Residue replacements in a minibinder against a Flavobacteriaceae orphan protein

The starting design was a helical minibinder of 68 residues that could not be placed with confidence anywhere on its target, a putative orphan protein from Flavobacteriaceae. The target sequence used may be a single domain of that protein. All structures and outcomes here reflect how a structure prediction model saw the interface, and none came from a laboratory measurement.

Target sequence: MKSIKIVAIMSILGMLFMTQTSNAQRRVVVKKPHRTVVRTTSPRVVYKRPTPVVRSVRTLPATAVVIKRNGVRYHYYNGRYYRYNRGRYVIVTAPRGVRIKVLPVGYRIIVIAGRPYFYFQGVYYVSVNNGYKVVEAPDNIIVYELPEEAEQVEIDGKTFYEYDAKLYKVVTTPEGKGFKIVGDLEE

Starting design: QTPEEKRHQQMEQALQNYQRQLQQVEQEAARKGWSEEEKRRRKQEAIQNLARENDRIEEDYEREKAQQ

The predicted pose of the binder on its target:
Amino acid sequence: MKSIKIVAIMSILGMLFMTQTSNAQRRVVVKKPHRTVVRTTSPRVVYKRPTPVVRSVRTLPATAVVIKRNGVRYHYYNGRYYRYNRGRYVIVTAPRGVRIKVLPVGYRIIVIAGRPYFYFQGVYYVSVNNGYKVVEAPDNIIVYELPEEAEQVEIDGKTFYEYDAKLYKVVTTPEGKGFKIVGDLEE
Amino acid sequence: QTPEEKRHQQMEQALQNYQRQLQQVEQEAARKGWSEEEKRRRKQEAIQNLARENDRIEEDYEREKAQQ
């Protein structure tokens, strides 16, 4: 079937046009002393799963790139970041400040407060000289997908999704269901 | 020059064009006394231009990769 490629091209055009309105909303910030915030057990924050979602693979393609950041070795392939651990490549959150030369297929451009961001699977980039740099997710940004590693969490009886210490709330937009950043899980 | 390098260079140019257009909107708004609504409309046009340029860049990249 040769016609599938034409449909995919039209879908790409629709996916790249995004505008974000900035709304003043109360930011959700939950503080935990002396702990990493990826998974929390505080009484106020309840994860749907008792342990984090972990994904790994046995091998990466030969085109995967080794990236060193702050003395830590990462393996990068097509928008995903990995640490090698006991015979497997474990998907991890992208380290801030890492630079890549090539955006992954399927990235989205999102403009918020006049600034363009490049988004892929929970990772936010800005353009820099000769590439793209991982940055913190901007406040109030809306994305239309989250990585499979994102976890449902309840905070004070309200449902959110957490990934990379960011809290997302489901919202309805003209483009459909979205995920809006509304806060953080801080140490 | 690889297709990936060309893609990035084209993206950098598109982002520069976008930034210049935003600056021009601010300058013209001040000189011509545009309302906030007119200024917002012009900034939205800049975002739409960036989106169209990005579409062309990605289409060219996919076409070039498919020829390899």

In each round, a script made replacements in the best design so far, called the incumbent, and the variant was compared with it. All replacements were in the binder.

Round 1. E4->R/R7->N/Q48->R gave a poorer predicted binder than the starting design. The replacements reversed a charge and removed another in helix 1, and added a positive charge in helix 2. Neither design had a reliable placement, so no contacts could account for the difference. The starting design remained the incumbent.

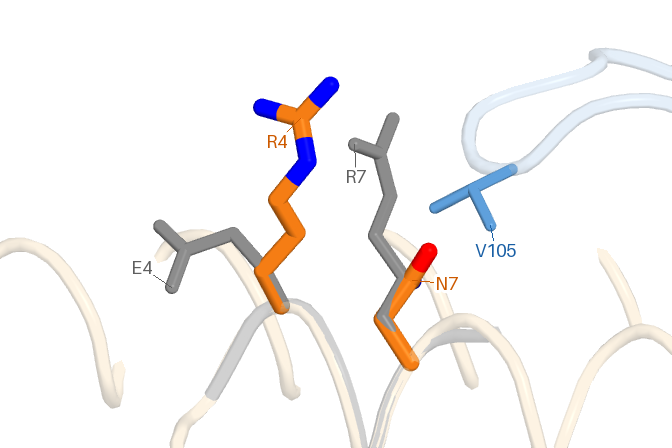
E4->R/R7->N near target V105, with old side chains in gray, new ones in orange and target residues in blue. Here and below, any dashes link polar atoms that lie close in one sampled model; the description keeps to bonds found in a majority of the models.

Round 2. E12->F was expected to help greatly, and the variant became the incumbent. With an aromatic ring in place of an acid in helix 1, the binder took up a defined position. Helix 1 laid M11 against target I109 and F118, and L15 against target P116 and F118, while helix 2 reached target Y107, I109 and V111. F12 itself only grazed target S127, V128 and N129, so its own contacts did not explain so large a gain.

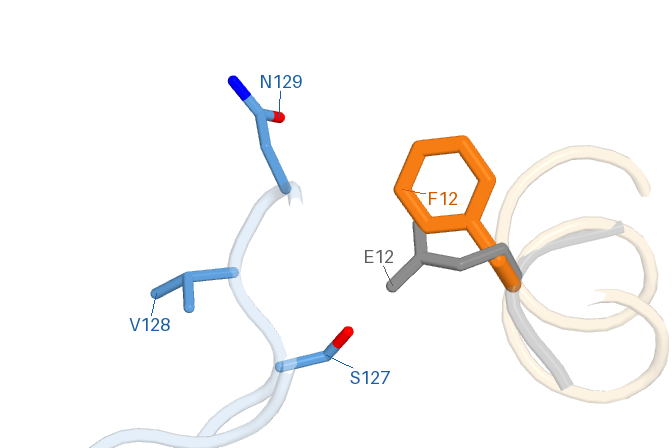
E12->F beside target S127, V128 and N129.

Round 3. F12->Q/I47->V/N54->F produced a far poorer predicted binder, which was discarded. In helix 2 of the incumbent, I47 had rested on target V111, and N54 had hydrogen-bonded to target Y107 while lying against I109. The variant had no dependable placement. Giving up the newly acquired F12 was a plausible cause, although it could not be separated from the other replacements.

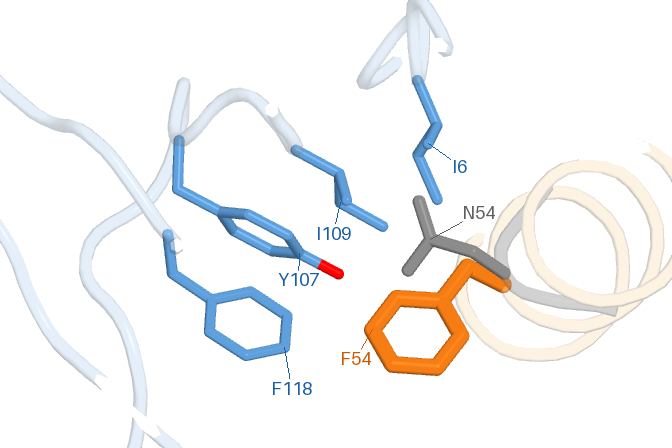
N54->F with target I6, Y107, I109 and F118.

Round 4. H8->I/M11->W/Y18->M was expected to hurt badly, and the incumbent stood. Along helix 1, H8 had lain against target N130, G131 and Y132, with a hydrogen bond to Y132, and M11 had covered target I109 and F118. Y18 had rested on target G114 and P116 and hydrogen-bonded to the G114 backbone. The replacements removed those polar groups and added bulk at position 11, and together they left the binder's position uncertain.

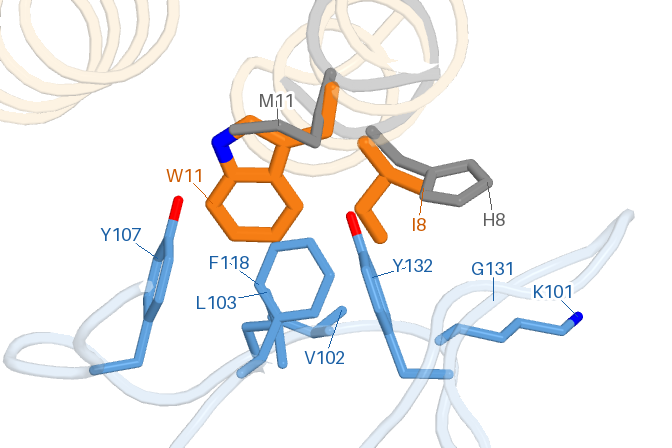
H8->I/M11->W among target K101, V102, Y107, F118 and Y132.

Round 5. With L15->F/I47->E/E58->M, the design became a much poorer predicted binder and was dropped. L15 had sat on target P116 and F118, I47 on V111, and E58 of helix 2 on Y107, to which it also hydrogen-bonded. No trustworthy pose remained. Crowding at position 15, an acid facing a nonpolar valine and the loss of a hydrogen-bond acceptor were all possible reasons.

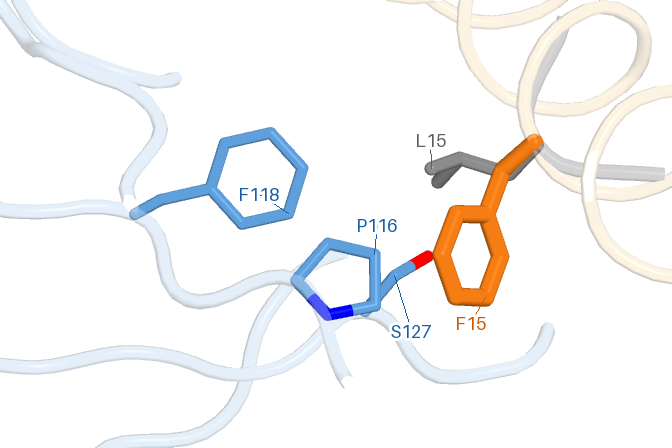
L15->F near target P116, F118 and S127.

Round 6. N54->I alone was expected to hurt severely and was not kept. Isoleucine still touched target I109 but could not form the asparagine's hydrogen bond to Y107. The binder shifted, R7 lost its hydrogen bond to the backbone of target L103, and M11 left I109. The result suggested that position 54 needed to engage Y107 as well as I109.

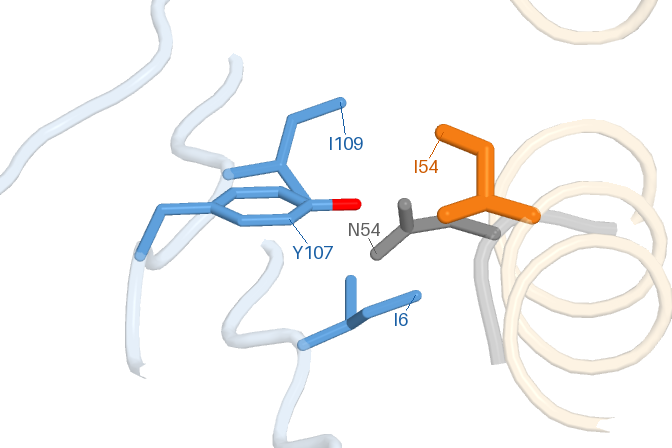
N54->I with target I6, Y107 and I109.

Round 7. R42->H/I47->V/A51->L, all in helix 2, yielded a better predicted binder and a new incumbent. Position 42 had no lasting target contact before or after, and the smaller V47 still met target V111. L51 reached target I109, with which the alanine had made no steady contact. As the binder shifted, L50 also settled on I109, and R7 and H8 gained hydrogen bonds to the backbone of target P104 and K101, respectively. In exchange, E4 left target V102, and H8 lost its contact with G131 and its hydrogen bond to Y132. Fuller nonpolar cover of I109 was a reasonable explanation, but no variant tested A51->L alone.

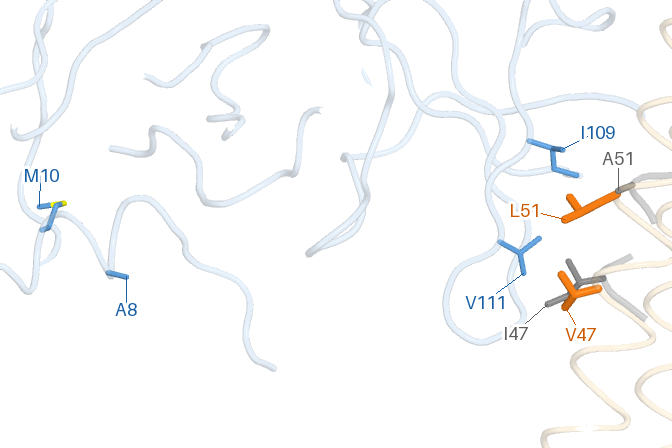
I47->V/A51->L with target A8, M10, I109 and V111.

Round 8. M11->K/Q23->R/N54->F was expected to hurt heavily, leaving the incumbent in place. M11 had rested on target F118, and N54 had touched target Y107 and I109 while hydrogen-bonding to Y107. Q23, in helix 1, had made no steady contact. The variant could not be placed reliably, so the structure did not show which replacement was responsible.

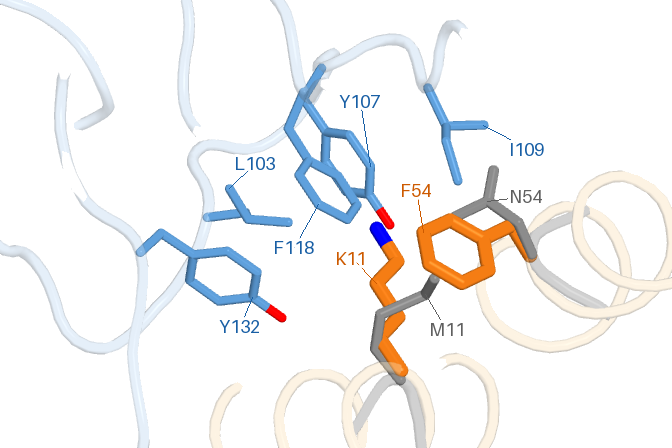
M11->K/N54->F near target L103, Y107, I109, F118 and Y132.

Round 9. N54->L made a far poorer predicted binder and was rejected. Like isoleucine, leucine kept target I109 but lost Y107. In the shifted pose, R7 and H8 gave up their hydrogen bonds to the backbone of target L103, P104 and K101. H8 instead hydrogen-bonded to the backbone of target V128 and touched N129, and E4 returned to target V102. These new contacts evidently did not compensate, which again pointed to the link between position 54 and Y107.

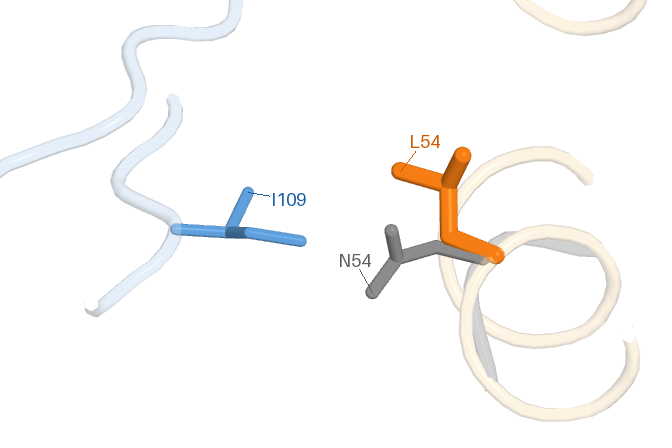
N54->L beside target I109.

Round 10. For H8->V/M11->W/N54->F, the expected harm was large, and the incumbent was retained. Valine lacked the polar ring with which H8 had bonded to the backbone of target K101. Large aromatic groups replaced M11, which had lain on target F118, and N54, which had engaged target Y107 and I109. The binder's position became uncertain, as in the earlier variant that paired W11 with a nonpolar residue at position 8.

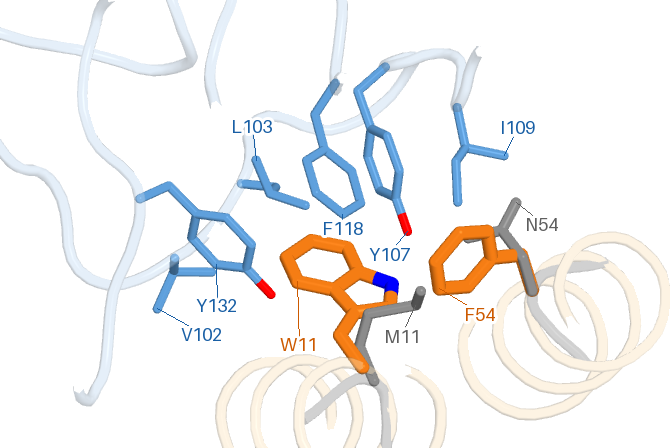
M11->W/N54->F among target V102, Y107, I109, F118 and Y132.

Round 11. L50->F/N54->A/E58->Q resulted in a much poorer predicted binder and was set aside. F50 kept the leucine's contact with target P116 but not with I109. A54 only brushed I109, Q58 only brushed target Y107, and neither retained its predecessor's hydrogen bond to Y107. The binder moved, and although H8 regained its bond to target Y132, R7 lost its bond to the target P104 backbone and Y61 left target V105. Helix 2 appeared to have loosened its hold on both Y107 and I109.

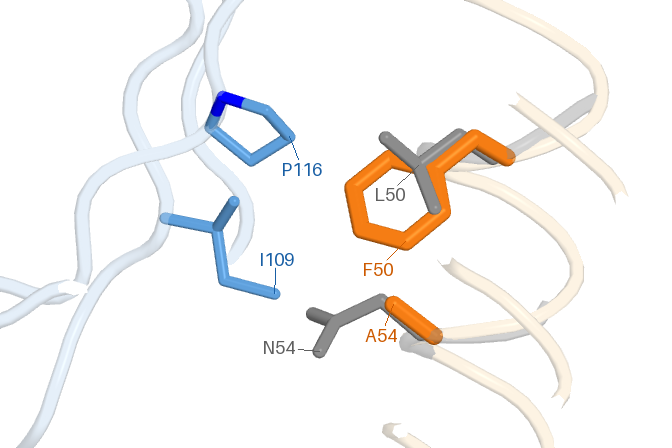
L50->F/N54->A with target I109 and P116.

Round 12. Q10->N/L51->K/N54->F was expected to hurt a great deal and was not carried forward. Position 10 had no steady contact in either design. F54 lacked the hydrogen bond to target Y107 but spread across Y107, I109 and F118. K51, however, scarcely reached I109, where the leucine had sat firmly. M11 came off target F118, and the bonds from R7 to the target P104 backbone and from H8 to the K101 backbone disappeared. A charged residue facing nonpolar I109 may have contributed, as may the weaker attachment of helix 1.

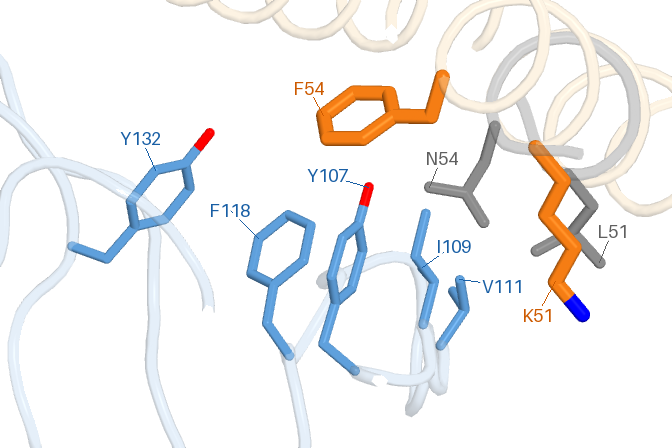
L51->K/N54->F with target Y107, I109, V111, F118 and Y132.

Round 13. H8->E/M11->K/N54->F gave a better predicted binder, which took over as the incumbent. E8 traded the histidine's bond to the target K101 backbone for contact with V102 and a hydrogen bond to Y132. K11 left target F118 and hydrogen-bonded to Y107, while F54 lay across Y107, I109 and F118. The pose shifted, with R7 losing its bonds to the backbone of target L103 and P104, and L50 leaving I109. Positions 11 and 54 seemed to have swapped roles, the lysine supplying the bond to Y107 and the phenylalanine covering F118. That pair had fared badly in round 8 alongside H8 and R23, so the gain could be assigned only to the whole combination.

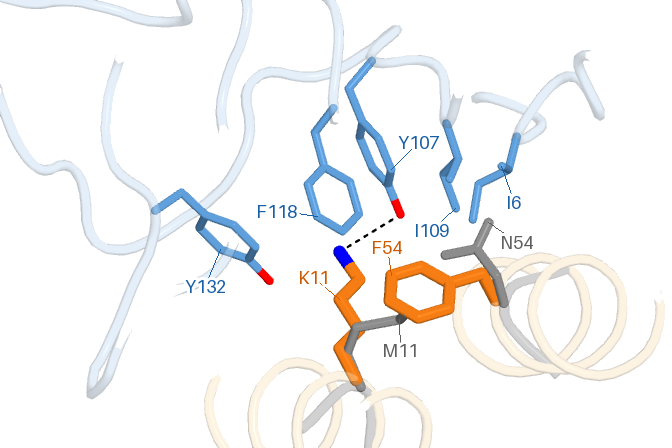
M11->K/N54->F with target I6, Y107, I109, F118 and Y132.

Round 14. K11->M/R40->E/E58->W was expected to hurt sharply, and the incumbent held. K11 and E58 had hydrogen-bonded to target Y107, with E58 also resting against it, whereas R40 in helix 2 had no steady contact. The variant had no reliable placement. Removing these polar partners of Y107 was a likely cause, though the bulk of tryptophan or the charge reversal at position 40 could also have mattered.

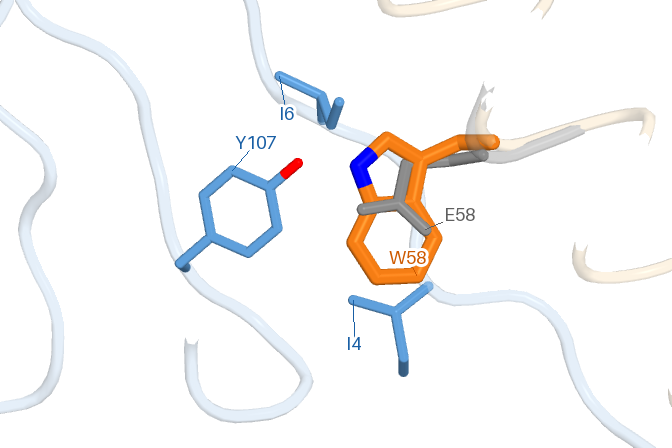
E58->W near target I4, I6 and Y107.

Round 15. E58->R on its own gave a poorer predicted binder and was not adopted. The glutamate had lain against target Y107 and hydrogen-bonded to it, but the arginine made no lasting target contact. The bond from E8 to target Y132 was also lost. A carboxylate accepts a hydrogen bond from a tyrosine hydroxyl well, which probably made glutamate the better match.

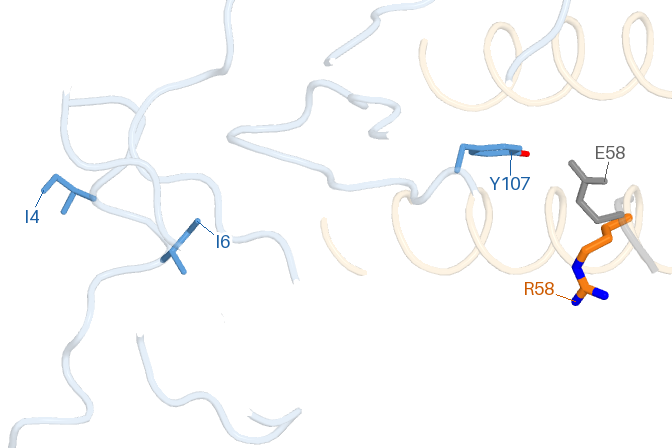
E58->R near target I4, I6 and Y107.

The best design was that of round 13, carrying H8->E/M11->K/E12->F/R42->H/I47->V/A51->L/N54->F. It was a far better predicted binder than the start, and its interface was modelled with confidence.

Final design: QTPEEKREQQKFQALQNYQRQLQQVEQEAARKGWSEEEKRRHKQEAVQNLLREFDRIEEDYEREKAQQ

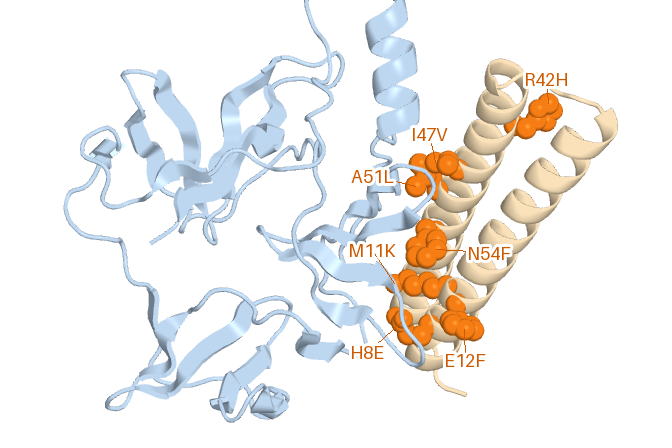
The whole final complex, with the target in pale blue, the binder in pale orange and side chains that differ from the start as orange spheres.

The predictions favored nonpolar cover of the target's strand residues I109, V111, P116 and F118, supplied by binder L15, V47, L50, L51 and the aromatic F54. Around this patch they favored hydrogen-bonding side chains on the binder: K11 and E58 for the target's loop residue Y107, E8 for target Y132 and Y18 for the backbone of target G114. Except for position 58, support for these choices came from modelled contacts and combined replacements. Phenylalanine was also preferred to glutamate at binder position 12, despite its slight contact.

Binder position 54 depended on its neighbors. Asparagine served alongside M11, whereas phenylalanine was favored only together with E8 and K11. The predictions argued most directly against isoleucine or leucine at 54 and arginine at 58, each of which lost contact with target Y107. More tentatively, they disfavored tryptophan at 11 and charged residues at 47 or 51, where the binder faced the target's nonpolar strands.